The surface in question lies on a PqqD family protein from Leifsonia shinshuensis, where a strand leads through a short loop into a helix, with another helix alongside. It offers a binder backbone groups, hydrophobic side chains and acidic residues. The binder is a 120-residue nanobody.

Target sequence: MVHRHARAVVSVETAAGRWAVADVTDFRQFVLTGTSGALWRSFDGHAPDGELVDRLLAAYPGHPASARAECRALIDELVTLRLLEPTHRPEQEQADDAGNGAAR

Starting nanobody: EVQLVESGGGLVQPGGSLRLSCTTSTSLSSFNRVGWYRQAPGKQRELVASISYFGVIYYADSMKGRFTISRDNARNTVFLEMNNLTTEDTAVYYCNAYKRSGDGSGTTYWGQGTQVTVSS

Predicted starting complex, target first:
């Protein structure tokens, strides 16, 4: 799965690994720190989630066995909060949308 | 048994600052989310700020960037730093923690509350 920052969300890094994040449509405000802050920049719509998690965990070789599952749960939390969204374009969905939707 | 103990409330003049603390009897990392609620006289209890296990922090709109939540896992303590206080911030402030059970349900824990009074 590949994710990007949700379209309605703006963010600014206020310190290393700390992000101020806001949804500009409903005024929800968040701060991402810890694991969420460490990963936030990496969600660029290109890198698979598994690759991002692998890189994070490689930087912490003493991490617990549960760390990968915890990172997955974090990504799911950010999606549930609508701070992340999956990329629009698995190849099949893109083709279907382009054929059905004018100008897509 | 899970216990949450708040401290740091008191009387302060408008424009002043306070720092609230909440110490948990179990490891702070055992909770999915911890945070602060407040209840003013005659009003419903409202969320002020919370922080998840993964470091996702939420602030209620009414805080206007004046409050900061943080945690110290080594001391099992959650903090709320409150700045530029107004009389509208007068309330009992409650520490809150949420822990998900293995069966998908969750348990919510509350502290006893600490009074914050902003008065000239």

All structures and outcomes here are computed, and none has been confirmed by experiment. Numbering runs sequentially along each chain, without antibody conventions. Every mutation is made in the nanobody, and each variant is compared with the working design, the best one so far. At the outset this is the starting nanobody, which the model cannot place reliably on the target.

Problem. What happens when V56K puts a long, positive side chain into CDR2, the second binding loop?

Solution. The variant underperforms in silico and is set aside. Neither version has a dependable position on the target, so there are no contacts to explain the difference.

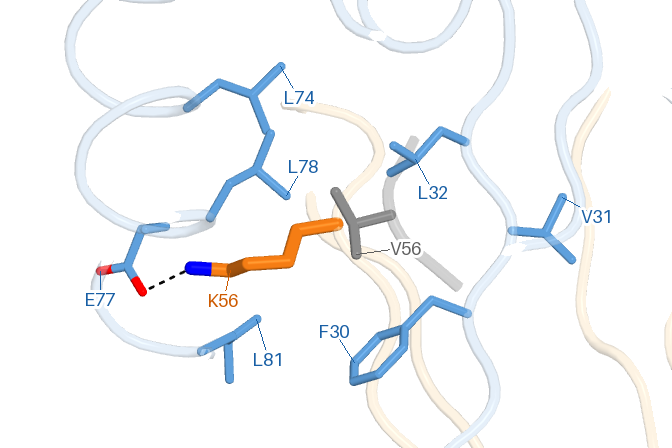
V56K near target F30, V31, L32, L74, E77, L78 and L81, with the old side chain gray, the new one orange and target residues blue. These views use one predicted model apiece and draw its polar contacts as dashes; the text follows the consensus of the predictions, so the two can differ.

Problem. How does the nanobody respond to Y53K, which replaces an aromatic ring in CDR2 with lysine?

Solution. Predicted affinity increases greatly, and this becomes the working design. The nanobody now adopts a defined position, with K53 just grazing target E70. Attraction between opposite charges may help orient the loop, although so light a contact hardly explains the whole gain.

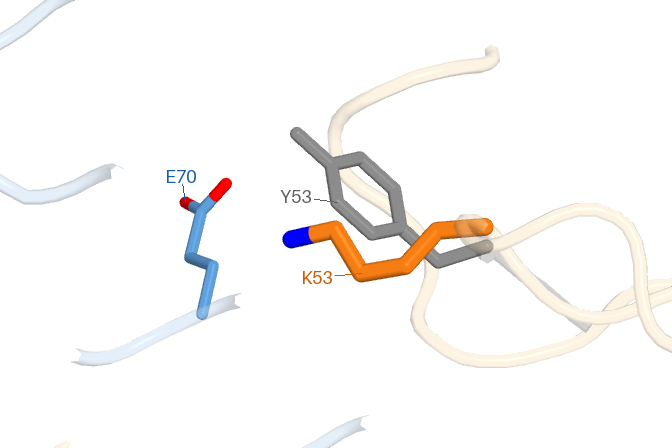
Y53K beside target E70.

Problem. V56T exchanges a methyl group for a hydroxyl while preserving the branched shape. What follows?

Solution. The modelled interface improves, and V56T is carried forward. Valine rested against target L32 and E77. Threonine keeps the L32 contact and forms hydrogen bonds to target S36 and E77. The site is partly hydrophobic and partly polar, which probably favors a side chain with both characters.

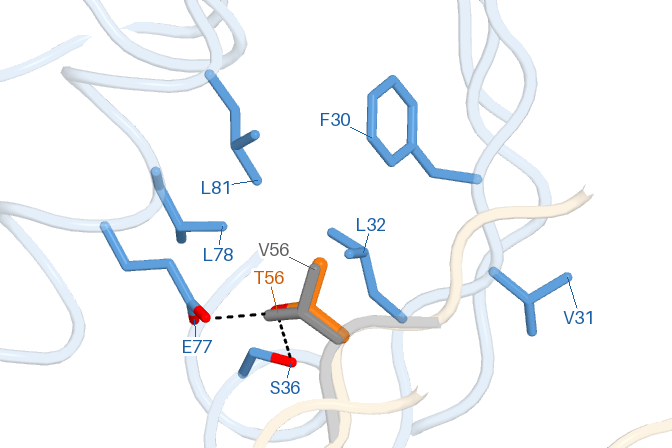
V56T among target F30, V31, L32, S36, E77, L78 and L81.

Problem. What is the effect of enlarging two CDR2 residues together, with G55T and I57F?

Solution. The variant is expected to be a much weaker binder and is dropped. G55 had hydrogen-bonded through its backbone to target T33, while I57 paired backbones with target V31 and lay against it. Now the nanobody sits differently: T55 has no lasting contact, and F57 only brushes V31 and T33. Either larger residue could have disrupted the close backbone pairing.

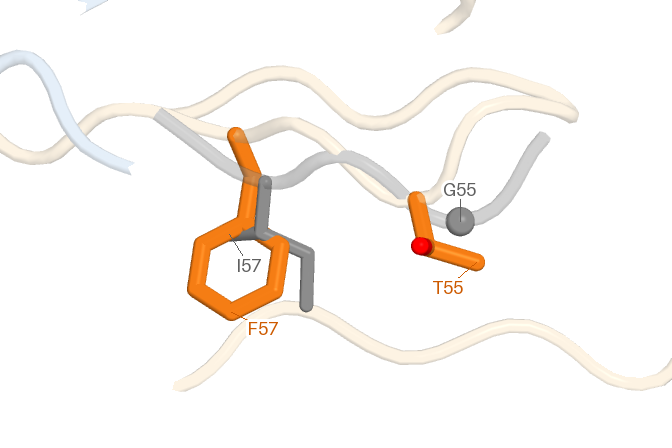
G55T and I57F, with the old binder laid onto the new pose and no target residue near enough to draw.

Problem. Does it matter if Y59F removes a hydroxyl at the far end of CDR2?

Solution. The mutation is predicted to impair binding, so Y59 stays. Both residues form a backbone hydrogen bond with the backbone of target Q29. The contacts therefore leave the hydroxyl's apparent value unexplained.

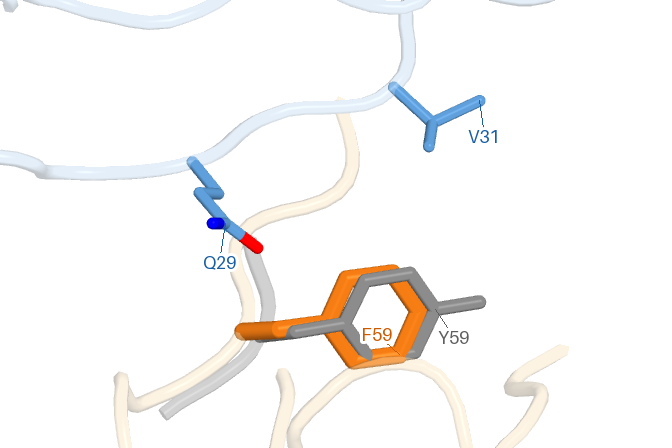
Y59F beside target Q29 and V31.

Problem. T56S keeps the hydroxyl at position 56 and removes the methyl. How does it compare?

Solution. Predicted affinity decreases sharply, and threonine is retained. T56 combined packing on target L32 with hydrogen bonds to target S36 and E77, whereas the serine variant cannot be placed reliably. Since valine also supported a defined complex, the branched shape seems to provide the fit, with the hydroxyl an added benefit.

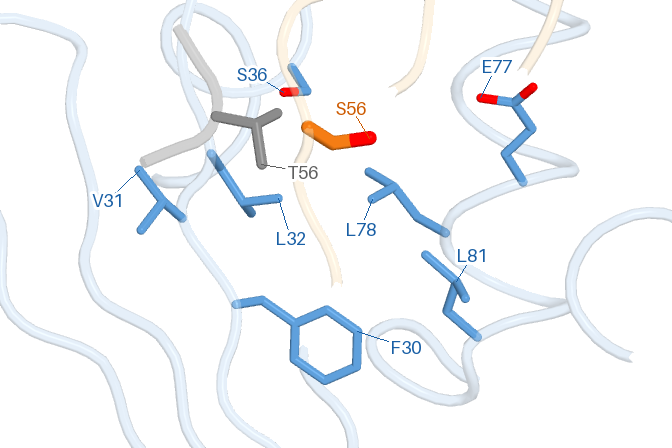
T56S among target F30, V31, L32, S36, E77, L78 and L81.

Problem. What comes of pairing S52A with Y59E, both in CDR2?

Solution. The modelled interface deteriorates severely, and neither mutation is kept. S52 had a hydrogen bond to target E77, and Y59 paired with the backbone of target Q29. The variant has no settled position. Alanine lacks the bonding hydroxyl, and glutamate replaces a ring with a negative charge, but their separate costs are unknown.

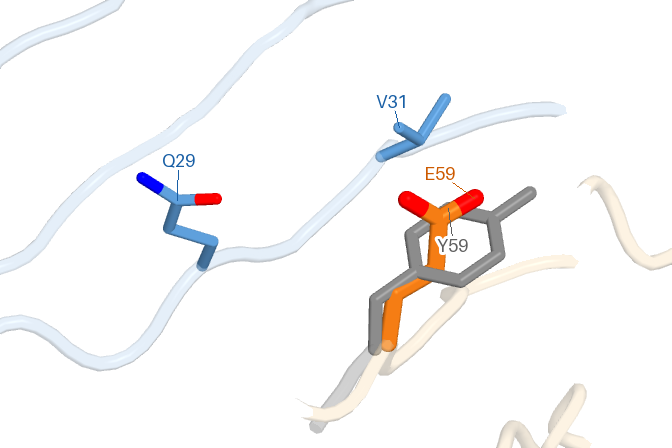
Y59E near target Q29 and V31, with the variant laid onto the earlier design's pose.

Problem. How does I57N, a switch from hydrophobic to polar at similar size, affect the design?

Solution. This variant is expected to be a weaker binder, so I57 remains. Asparagine preserves both the backbone hydrogen bond and the packing with target V31. An amide may be a poorer neighbor for valine, though the contacts themselves show no loss.

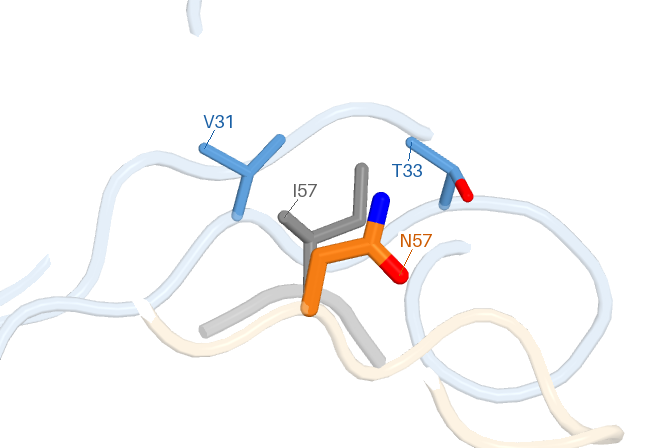
I57N beside target V31 and T33.

Problem. K53Y restores the original tyrosine while F54H puts histidine next to it. What is the result?

Solution. The pair underperforms badly in silico and is discarded. In the working design, K53 forms a salt bridge with target E70. F54 packs against target E70, A73 and L74, while its backbone hydrogen-bonds to target T35 and S36. The variant loses its defined placement. The reversion alone might account for that, given the earlier gain from Y53K, so histidine cannot be judged separately.

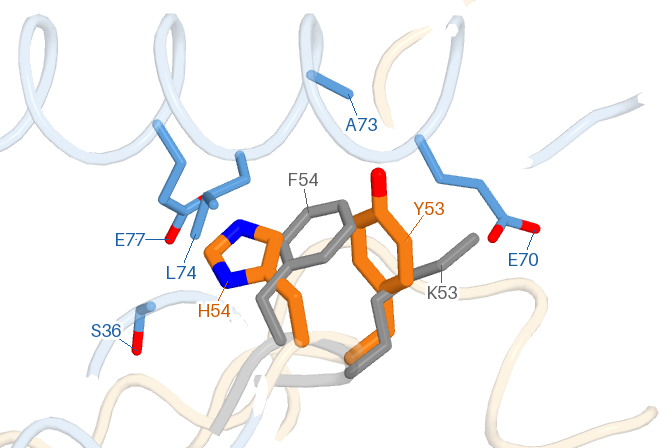
K53Y and F54H near target S36, E70, A73, L74 and E77.

Problem. What does F54S, a small polar residue in place of the ring, do on its own?

Solution. It is predicted to impair binding greatly, and F54 stays. The model no longer finds a reliable complex. Serine has the same backbone groups to offer target T35 and S36, but cannot cover the helix surface at target E70, A73 and L74. The ring probably anchors the loop so that those backbone bonds can form.

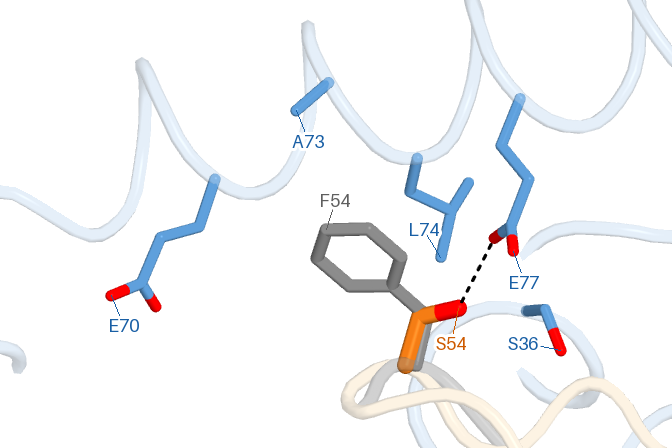
F54S near target S36, E70, A73, L74 and E77.

Problem. F54Y adds a hydroxyl to the ring, and G55R gives its neighbor a long, charged side chain. How do they fare together?

Solution. Predicted affinity decreases steeply, leaving the working design unchanged. Y54 keeps the helix packing and a hydrogen bond to target S36, and gains one to target E70. However, the pairing with the backbones of target T35 and S36 disappears. R55 still pairs with target T33 and now packs on it, but loses glycine's additional hydrogen bond there. The new side-chain contacts apparently cannot offset the lost backbone bonds, whichever mutation is responsible.

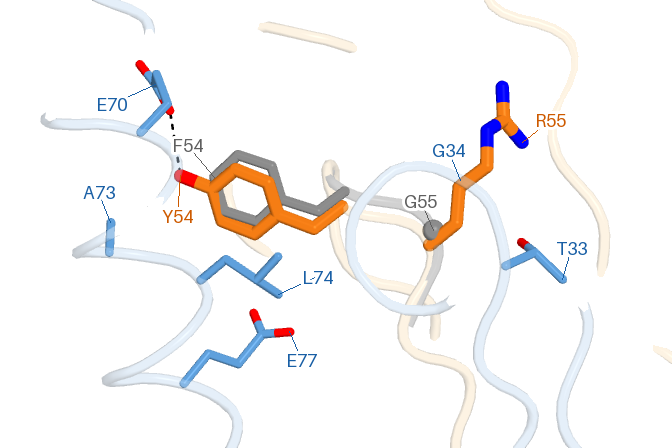
F54Y and G55R near target T33, G34, E70, A73, L74 and E77, with the old binder laid onto the new pose.

Problem. What happens when R33Y in CDR1 accompanies Y58K in CDR2?

Solution. The modelled interface deteriorates markedly, and both are left behind. Nanobody R33 had a salt bridge with target E77, whereas tyrosine makes no persistent contact. Y58 lay against target R28 and F30, and lysine keeps only F30. A positive charge near R28 may be unfavorable, but this variant cannot separate the two losses.

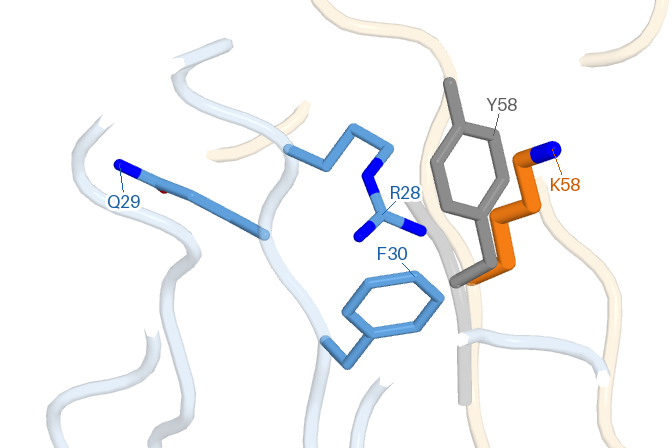
Y58K beside target R28, Q29 and F30.

Problem. I57L moves a branch point without changing the side chain's size. What does that do?

Solution. The variant is expected to be a far weaker binder and is not adopted. Leucine, like isoleucine, pairs backbones with target V31 and packs against it, so the contacts do not explain the drop. Exact shape may matter more than hydrophobicity here, since polar asparagine cost less.

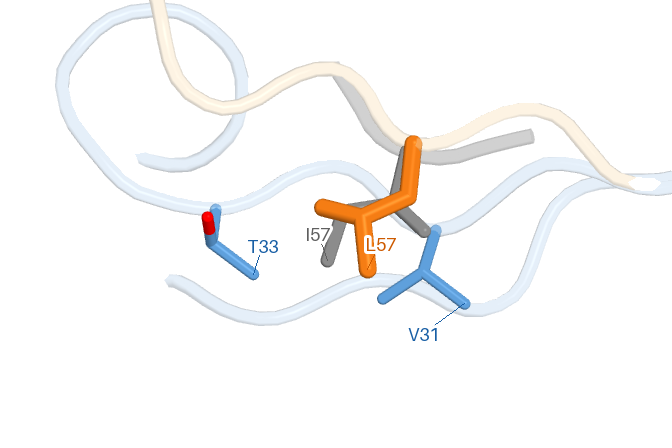
I57L beside target V31 and T33.

Problem. How does the design respond when Y58F removes the hydroxyl from this CDR2 ring?

Solution. Predicted affinity decreases dramatically, so tyrosine is kept. Y58 rested on target R28 and F30, but with phenylalanine the nanobody's placement becomes uncertain. No hydrogen bond is seen for the hydroxyl, leaving the reason unclear.

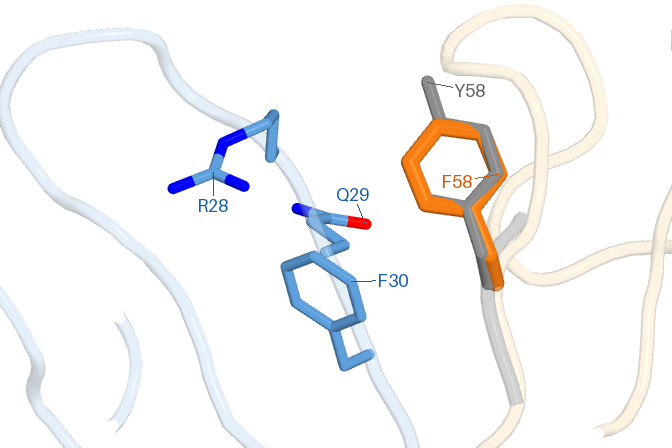
Y58F near target R28, Q29 and F30, with the variant laid onto the earlier design's pose.

Problem. What does I57F do when G55 is left in place?

Solution. It underperforms by a wide margin in silico and is rejected. The backbone pairing and packing that I57 made with target V31 give way to an ill-defined complex, perhaps because the ring is too bulky. I57F is thus enough to cause a large loss, and the earlier double mutation says little about G55T.

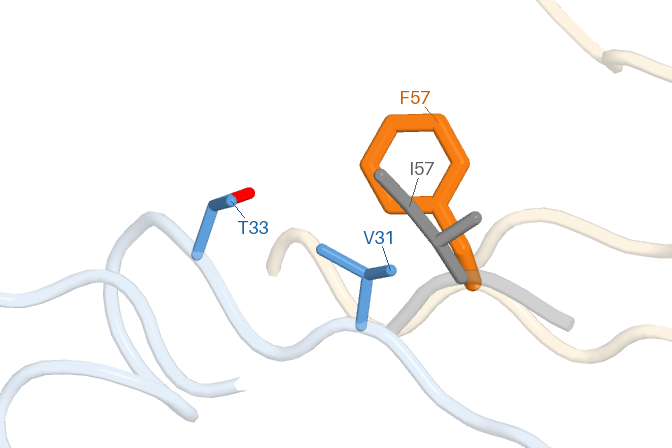
I57F beside target V31 and T33.

Problem. S29L adds a hydrophobic side chain to CDR1, while R33K exchanges one positive residue for another. What is their joint effect?

Solution. Together they are predicted to improve binding, and both enter the working design. Nanobody position 29 has no sustained target contact before or after, and K33 gives up the salt bridge that R33 made with target E77. That bridge is evidently dispensable in this variant. The contacts do not explain the gain, and neither mutation can be credited alone.

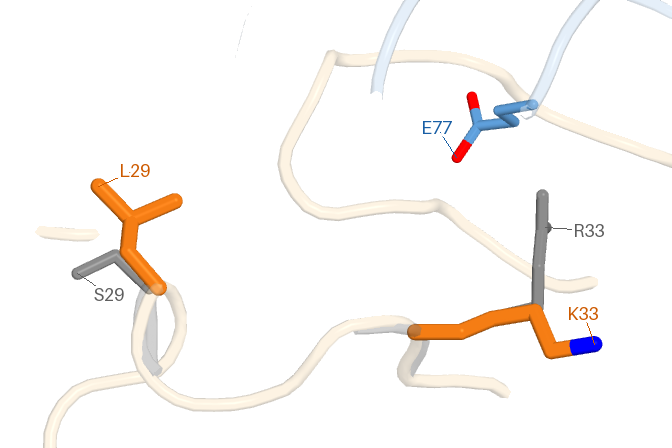
S29L and R33K, with target E77.

Problem. Does V34T, which introduces a hydroxyl in CDR1, make a difference?

Solution. Predicted affinity is essentially unchanged, and the working design keeps valine. Neither residue engages the target steadily, and their similar shapes probably make the exchange easy to accommodate.

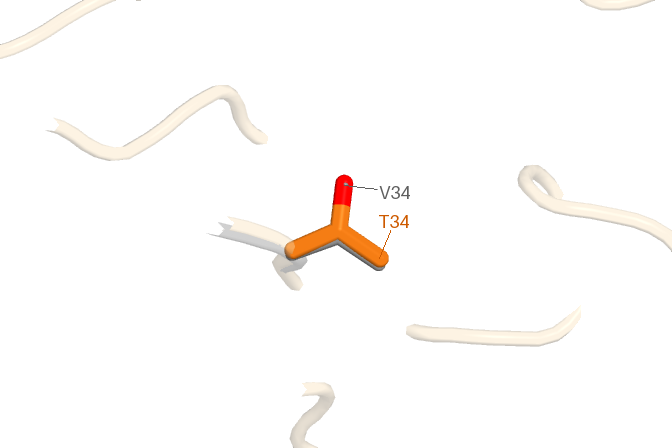
V34T, with no target residue near enough to draw.

Problem. What follows from combining L28V in CDR1 with G106T in CDR3?

Solution. The variant performs about the same in silico and is not carried forward. Neither nanobody position has a lasting target contact before or after, which is consistent with the neutral outcome.

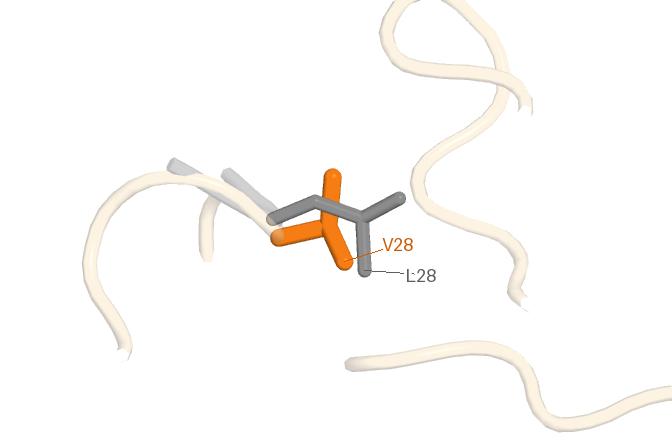
L28V, with no target residue near enough to draw.

The best design overall carries S29L, R33K, Y53K and V56T. It has a confidently modelled interface and is expected to be a much stronger binder than the starting nanobody.

Final nanobody: EVQLVESGGGLVQPGGSLRLSCTTSTSLLSFNKVGWYRQAPGKQRELVASISKFGTIYYADSMKGRFTISRDNARNTVFLEMNNLTTEDTAVYYCNAYKRSGDGSGTTYWGQGTQVTVSS

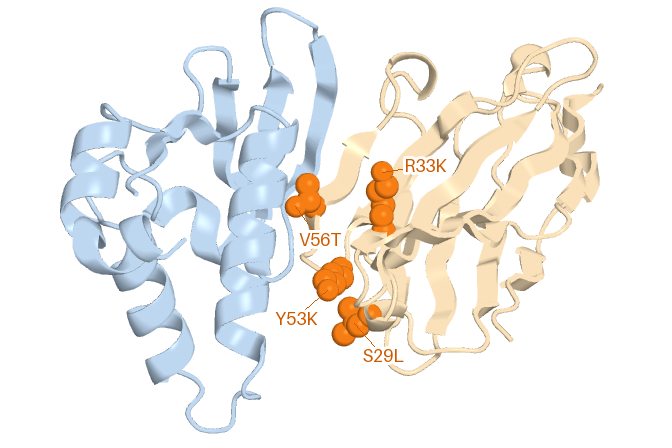
The whole final complex, with the target pale blue, the binder pale orange and side chains that differ from the start as orange spheres.

The predictions favor a binder that lays CDR2 residues 52 to 59 along the target's strand and adjoining helices. Backbone hydrogen bonds run from nanobody Y59 to target Q29, I57 to V31, G55 to T33, and F54 to T35 and S36.

On the helical side, the favored nanobody side chains are a small hydrogen-bonding serine at 52 for target E77, a positive lysine at 53 for target E70, and a hydrophobic phenylalanine at 54 over target E70, A73 and L74. Glycine is retained at 55, although it and S52 were only ever changed alongside other residues. Position 56 suits threonine, which packs on target L32 while bonding to target S36 and E77. Along the strand, the preference is for isoleucine at 57 against target V31, tyrosine at 58 against target R28 and F30, and tyrosine at 59, which also packs on V31 in the final complex.

The predictions argue against shrinking nanobody F54 or T56 to serine, reshaping I57, removing either tyrosine's hydroxyl, or trading backbone hydrogen bonds for new side-chain contacts. The tested positions in CDR1 and CDR3 appear more tolerant, but within CDR2 even a conservative substitution can carry a large predicted cost.